Mutating a minibinder against a DUF86 domain-containing protein

The target is a DUF86 domain-containing protein from Aquificae.

Target sequence: MEIHILRHKKLYNEMEKHLKRLEYAFDELQKRNYLPLSAQKVKEILQIEELVPILDQITYRYSKLQETLGKLIRSYLYLKGENVENLPIIDVINTASKYGIDIDKEKWFELRELRNILVHEYEDETYKIADTLNKIYDELKFLEKLKNQLEIKGN

Starting binder sequence: MSEKSYKDMVEFIERKFSKDIKKGVSEEELIDKVRNYFLPDGEENPEVEKSIKRAVREAIKKNKKQ

Folding the sequences together gives this model.
Amino acid sequence: MEIHILRHKKLYNEMEKHLKRLEYAFDELQKRNYLPLSAQKVKEILQIEELVPILDQITYRYSKLQETLGKLIRSYLYLKGENVENLPIIDVINTASKYGIDIDKEKWFELRELRNILVHEYEDETYKIADTLNKIYDELKFLEKLKNQLEIKGN
Amino acid sequence: MSEKSYKDMVEFIERKFSKDIKKGVSEEELIDKVRNYFLPDGEENPEVEKSIKRAVREAIKKNKKQ
């Protein structure tokens, strides 16, 4: 029990760090008046070597955040007495709704779709990239709330 | 995988990839696209991969009966 609580707290802290770095990257875009993004603004950023890393950080951090979120949900459910460690993610998500975690399979697929677009899209798809980045920005509050639901308080 | 979760996977594939199926995109290409929703990048999970393959085949079969 205690080692699994420590593992959970480490995952929670990882999730929190990924979210903070993602929020920082979006804040950098906001300071420069790039939000909301358009295809044209994405094209401008991609032509400025100093700004390209901001988009790379969003992609990396969102990918890591989603992967950590999956592990965190599994760990939370395990501590609640569910045997989900070796189940596919869709089984895990379908179980999570029973425990007051505000996520379902449709929301998971929406979040995964955004990640898939960022990882697999080409720079010539700037309308799709801009739309995706704006949607991720709009999801930050939901992701923070979801993270908080997954906190295990106590020793 | 539970029967409910497998059914959810088939329904997701039908909804998301119905146009690809109608265009005749290969089973192998569809499996690759679908795994991006159910597995981390580069991770192998034979049981999930079998479920994906089965679900893709089922979605293709259902689409052709429409």

All structures here are generated by a model, and every effect on binding is predicted from them rather than measured.

What happens with glutamate in place of Pro40, in a binder loop? Predicted affinity rises. The proline only grazes the target's Arg112, whereas glutamate forms a salt bridge with it, which probably outweighs the cost of lying against the target's like-charged Glu67. Binder Asn36 also gains a hydrogen bond to target His120. This mutant becomes the parent, the best design so far and the one on which further mutations are made.

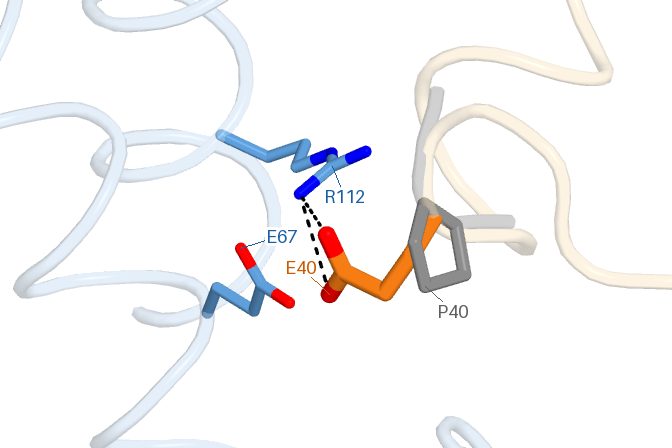
Glutamate (orange) in place of the binder's Pro40 (gray), with target Glu67 and Arg112 in blue. Here and below, any dashes link polar atoms that lie close in one sampled model; the text counts only contacts that most of the models share.

How does valine in place of Phe12, in the binder's first helix, fare? It is computed to be unfavorable, and the parent stays. Both side chains rest against target Phe109, but valine presumably covers that ring less well than another aromatic ring does. Nearby contacts rearrange too: binder Asp8 and Glu11 gain salt bridges to target Lys105, while the hydrogen bonds from binder Asn36 to target His120 and from binder Tyr37 to target Glu113 disappear.

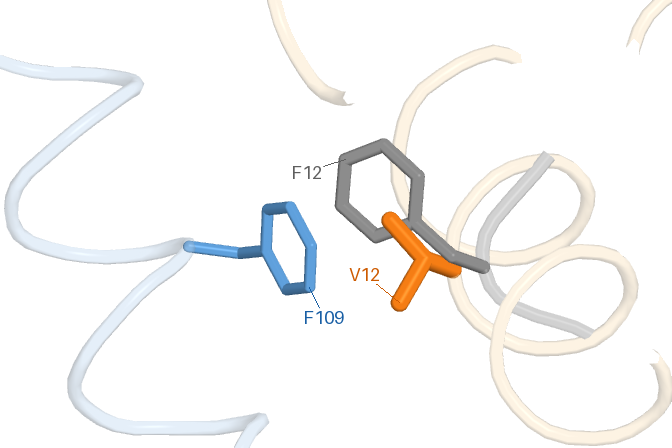
Valine in place of Phe12, beside target Phe109.

What about phenylalanine in place of Arg15, in the first helix, together with asparagine in place of Asp41, in the loop? The modelled interaction gets much weaker, so neither is kept. Arg15 forms a salt bridge with target Glu106, while phenylalanine finds no lasting partner. Asparagine gives up the aspartate's salt bridge to target Arg115 and, with the binder in a shifted pose, meets target Phe109, Arg112, Glu113 and Asn116. The lost charge pairs are a plausible cause, though the two mutations cannot be judged separately.

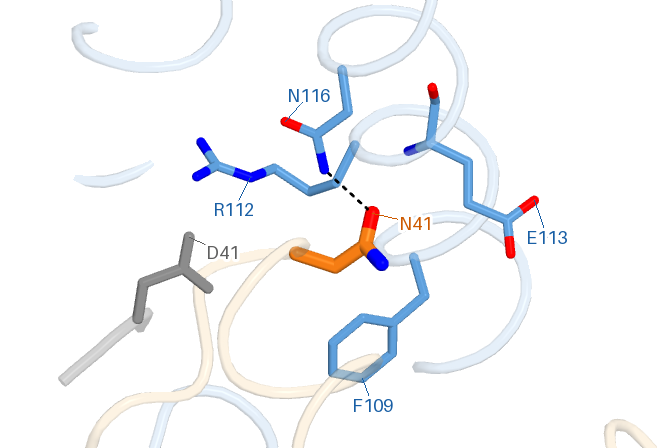
Asparagine in place of Asp41, with the parent overlaid on the new pose and target Phe109, Arg112, Glu113 and Asn116 shown.

What does tyrosine in place of Lys4 do in the first helix? It is expected to hurt and is not carried forward. The lysine sits near the target's Lys105, another positive charge, and tyrosine replaces that encounter with packing against target Asn94. This local exchange does not explain the result, although binder Asn36 again loses its hydrogen bond to target His120.

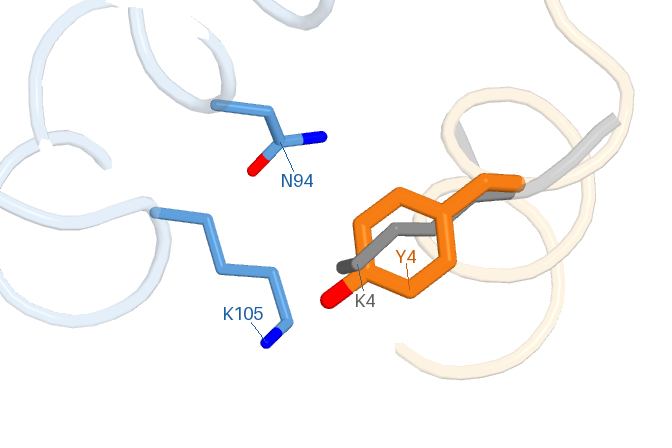
Tyrosine in place of Lys4, with target Asn94 and Lys105.

And asparagine in place of Met1, at the binder's N terminus? This is predicted to be strongly deleterious, and methionine stays. In the parent, Met1 lies against the target's nonpolar Pro88 and Ile90. The mutant cannot be placed reliably on the target, so its contacts are unknown, but a short polar amide is probably a poor match for that patch.

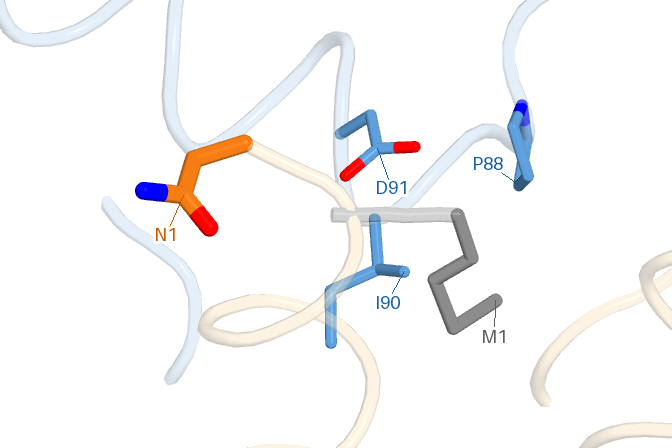
Asparagine in place of Met1, with the mutant overlaid on the parent's pose near target Pro88, Ile90 and Asp91.

What comes of glycine in place of Ser5, in the first helix, plus aspartate in place of Asn36, in the second? The pair is computed to be favorable, and both enter the parent. Glycine gives up the serine's hydrogen bonds to target Asp91 and Asn94. Aspartate keeps the backbone hydrogen bonds to target Arg112 and Asn116 and the hydrogen bond to target His120, and it now packs against Asn116. Meanwhile, binder Glu40 moves its salt bridge from target Arg112 to target Arg74. Extra negative charge may suit this arginine-rich area, but neither mutation can be credited alone.

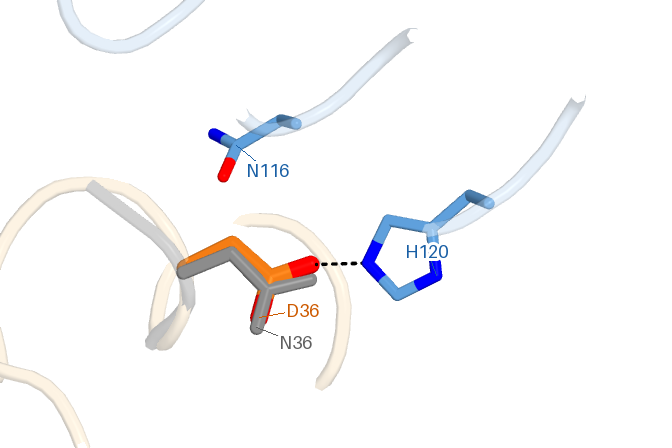
Aspartate in place of Asn36, with target Asn116 and His120.

How does the second helix take glutamate in place of Phe38? Predicted affinity falls sharply, leaving the parent unchanged. The phenylalanine touches both Ile90 and Phe109 of the target. Glutamate still reaches Ile90 and forms hydrogen bonds to the target backbone at Ile89 and Ile90, but it no longer meets Phe109, and binder Arg15 loses its salt bridge to target Glu106. The new bonds seem poor compensation for putting a charge in a hydrophobic site.

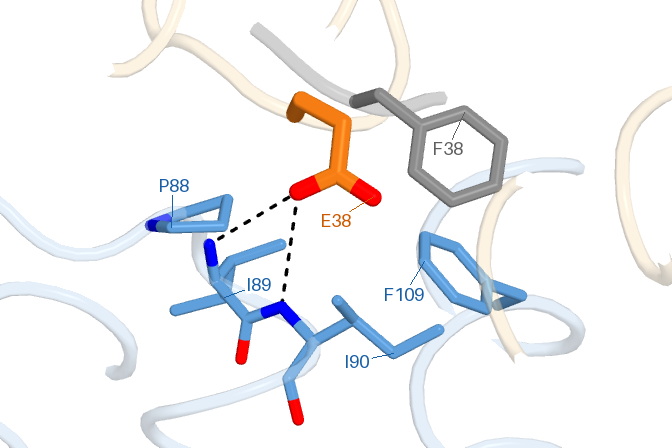
Glutamate in place of Phe38, with target Pro88, Ile89, Ile90 and Phe109.

What is the effect of alanine in place of Leu39, in the loop? It is predicted to be neutral, and the parent keeps leucine. Leu39 forms a hydrogen bond to target Arg112 through its backbone, while alanine only brushes that residue. The leucine side chain appears to add little to the interface.

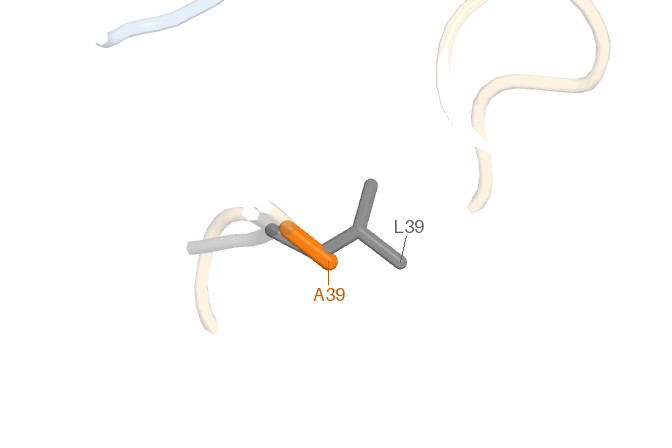
Alanine in place of Leu39, with no target residue near enough to be drawn.

What if the binder has tyrosine in place of Arg15 and aspartate in place of Tyr37, in its first and second helices? The modelled interaction gets weaker, and both are dropped. Tyrosine at position 15 loses the salt bridge to target Glu106 and makes no stable contact of its own. At position 37, aspartate touches target Phe109 and forms a hydrogen bond to target Asn116, but it puts a negative charge beside target Glu113, the old tyrosine's hydrogen-bond partner. The lost attraction, the new repulsion or both could be responsible.

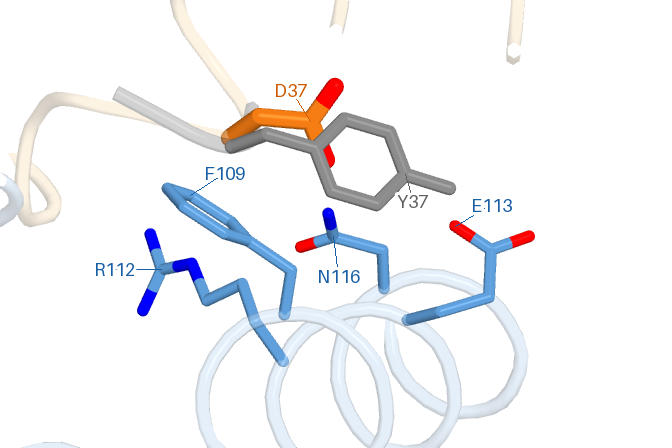
Aspartate in place of Tyr37, with target Phe109, Arg112, Glu113 and Asn116.

How about methionine in place of Tyr37? It is predicted to be beneficial and joins the parent. Methionine lacks the tyrosine's hydrogen bond to target Glu113, yet it still packs against target Arg112 and Glu113 and adds Phe109. Binder Phe12 now reaches Glu113 as well. A flexible, uncharged side chain seems to fit between the target's aromatic ring and the hydrocarbon stems of its charged residues better than tyrosine does.

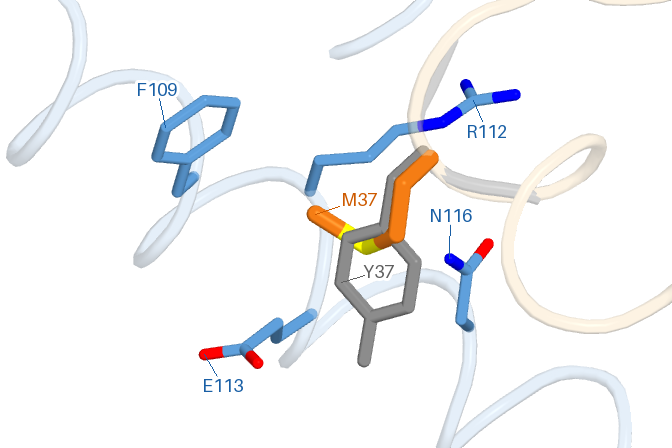
Methionine in place of Tyr37, with target Phe109, Arg112, Glu113 and Asn116.

What does leucine in place of Val48 do in the third helix? Predicted affinity stays about level, so valine remains. Either side chain rests on target Pro88, and the extra carbon of leucine brings no new partner.

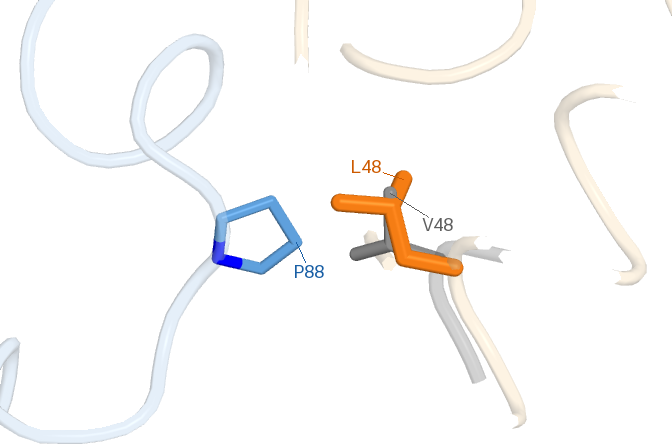
Leucine in place of Val48, beside target Pro88.

How does the loop respond to alanine in place of Glu40 along with leucine in place of Asp41? The combination is computed to be highly unfavorable and is set aside. In the parent, Glu40 pairs with target Arg74 and lies against target Ile89, while Asp41 forms salt bridges with target Arg112 and Arg115. Alanine merely skims Arg112, and leucine does little more with Arg112 and Arg115. Removing both acids probably leaves this cluster of positive charges without suitable partners.

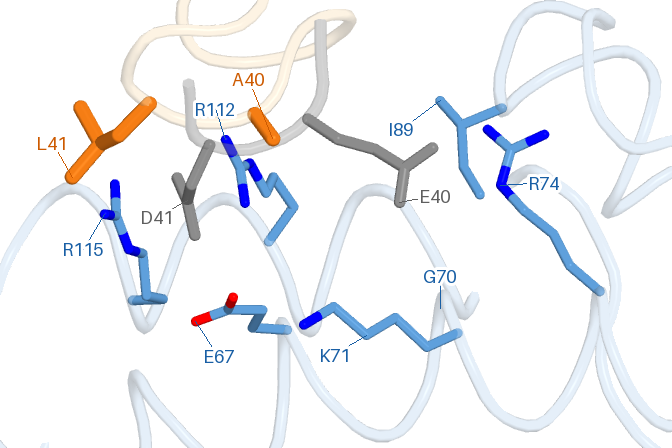
Alanine in place of Glu40 and leucine in place of Asp41, with target residues including Glu67, Arg74, Ile89, Arg112 and Arg115.

What about leucine in place of Asp41 by itself? Predicted affinity falls, though less steeply than for the double mutant, and the parent stands. The aspartate's salt bridges are lost again, but this time binder Glu40 leaves target Arg74 and Ile89 to pair with target Arg112. The comparison suggests that Asp41 matters in itself and that Glu40 partly covers for its absence.

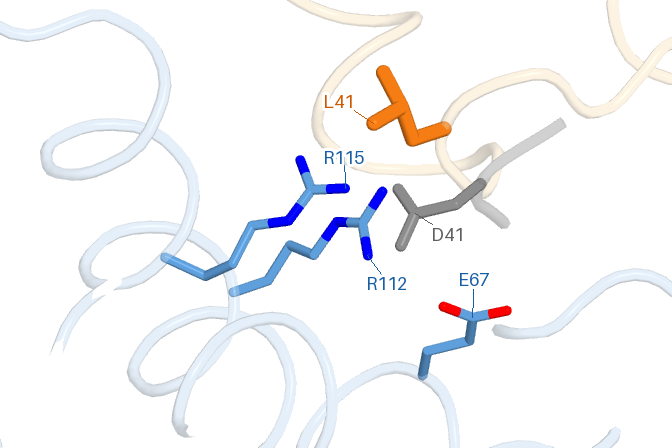
Leucine in place of Asp41, with target Glu67, Arg112 and Arg115.

What happens at the N terminus with tryptophan in place of Met1? It is expected to hurt a great deal and is not kept. Tryptophan lies on target Pro88 and Ile90 just as methionine does, although binder Asp8 loses its contact with Ile90. So small a change hardly explains the size of the effect. Taken with the asparagine mutant, it suggests that the site prefers a side chain that is slim and flexible as well as nonpolar.

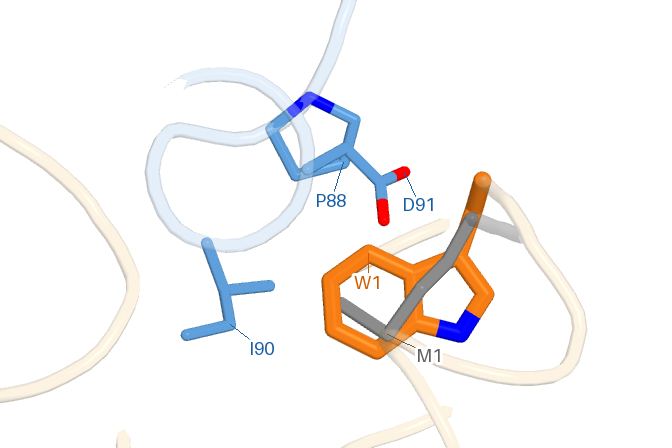
Tryptophan in place of Met1, with target Pro88, Ile90 and Asp91.

How does alanine in place of Ser18, in the first helix, fare? The modelled interaction is essentially unchanged, and serine is retained. Neither residue stays in contact with the target, which fits the lack of effect.

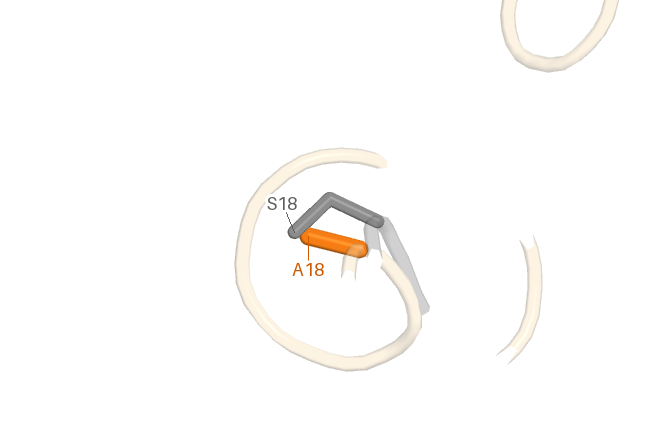
Alanine in place of Ser18, with no target residue close enough to show.

What follows from glutamate in place of Lys4, in the first helix, and glutamate in place of Lys53, in the third? Together they are predicted to be neutral, so the parent keeps both lysines. Glu4 still touches target Asn94 and trades the lysine's proximity to target Lys105 for a salt bridge with target Lys98. Position 53 has no lasting target contact either way. The charges look better matched, and the contacts do not show why no gain results.

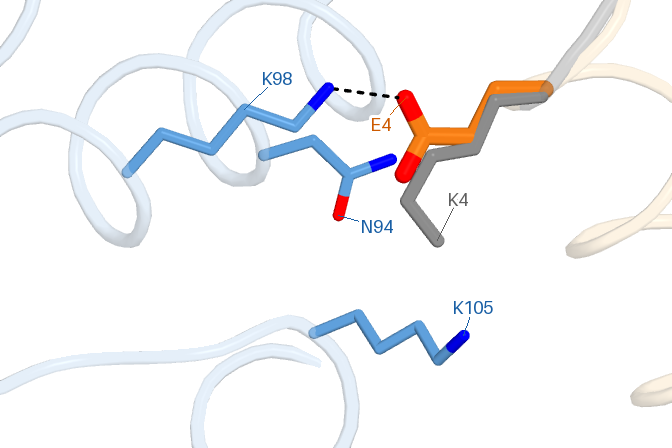
Glutamate in place of Lys4, with target Asn94, Lys98 and Lys105.

And isoleucine in place of Asp41, in the loop? It is predicted to be deleterious, and aspartate stays. Isoleucine packs against target Glu67 and Arg115 but cannot form the salt bridges to target Arg112 and Arg115. As with leucine, relieving the repulsion from Glu67 apparently does not repay the loss of those charge pairs.

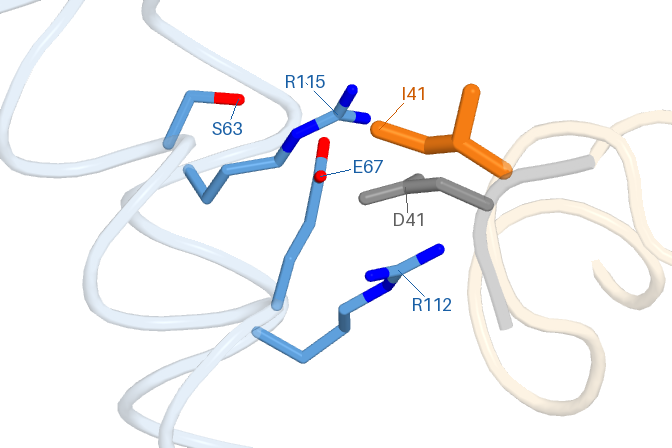
Isoleucine in place of Asp41, with target Ser63, Glu67, Arg112 and Arg115.

What does valine in place of Asp8 do in the first helix? The modelled interaction gets far weaker, and the mutation is dropped. Valine keeps the packing against target Ile90 and Lys105 and adds Phe109, but it loses the aspartate's hydrogen bond to target Asn94 and its salt bridge to Lys105. Binder Phe12 also parts from target Glu113. The polar contacts here appear to be worth more than added hydrophobic surface.

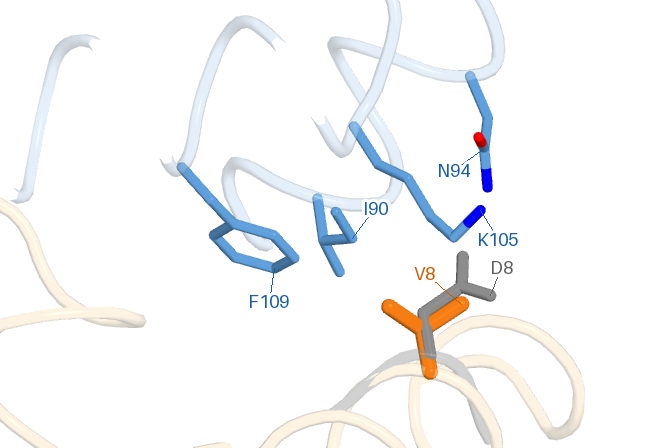
Valine in place of Asp8, with target Ile90, Asn94, Lys105 and Phe109.

Which design comes out best overall? It is the one with glycine in place of Ser5, aspartate in place of Asn36, methionine in place of Tyr37 and glutamate in place of Pro40. Its predicted binding is much stronger than that of the starting binder, and its interface is modelled with confidence.

Final binder sequence: MSEKGYKDMVEFIERKFSKDIKKGVSEEELIDKVRDMFLEDGEENPEVEKSIKRAVREAIKKNKKQ

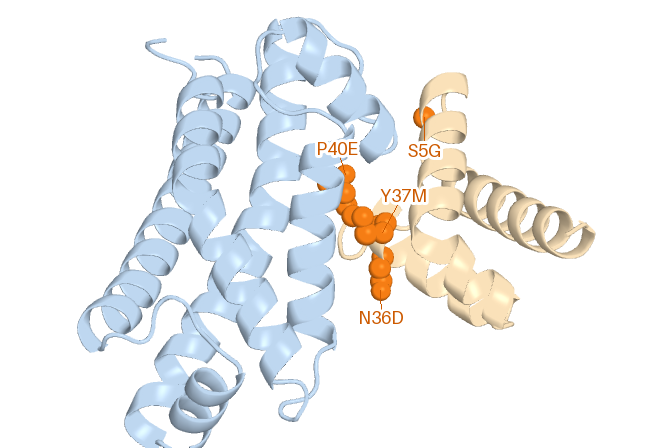
The whole final complex, with the target in pale blue, the binder in pale orange and the side chains that differ from the start as orange spheres.

What does this target want from a binder? The predictions favor nonpolar cover for the target's Pro88, Ile90 and Phe109. On the binder, that means methionine at positions 1 and 37, phenylalanine at 12 and 38, and valine or leucine at 48. Shape seems to count along with hydrophobicity, since tryptophan at 1 and valine at 12 are both computed to be unfavorable.

Around that patch, the predictions favor acids facing the target's basic and polar residues: binder Asp8 with target Lys105 and Asn94, binder Glu40 with target Arg74, and binder Asp41 with target Arg112 and Arg115. Binder Asp36, beside target His120, is supported only in combination with Gly5. Binder Arg15 and Lys16 pair with target Glu106 and Glu113 and look worth keeping, although Arg15 is changed only in double mutants and Lys16 is untested.

The models argue against a short polar residue at binder position 1, tyrosine at 4, an acid at 38 and perhaps at 37, and hydrophobic replacements for the aspartates at 8 and 41. Alanine at 18 or 39, or glutamates at 4 and 53 together, are tolerated but bring no predicted gain.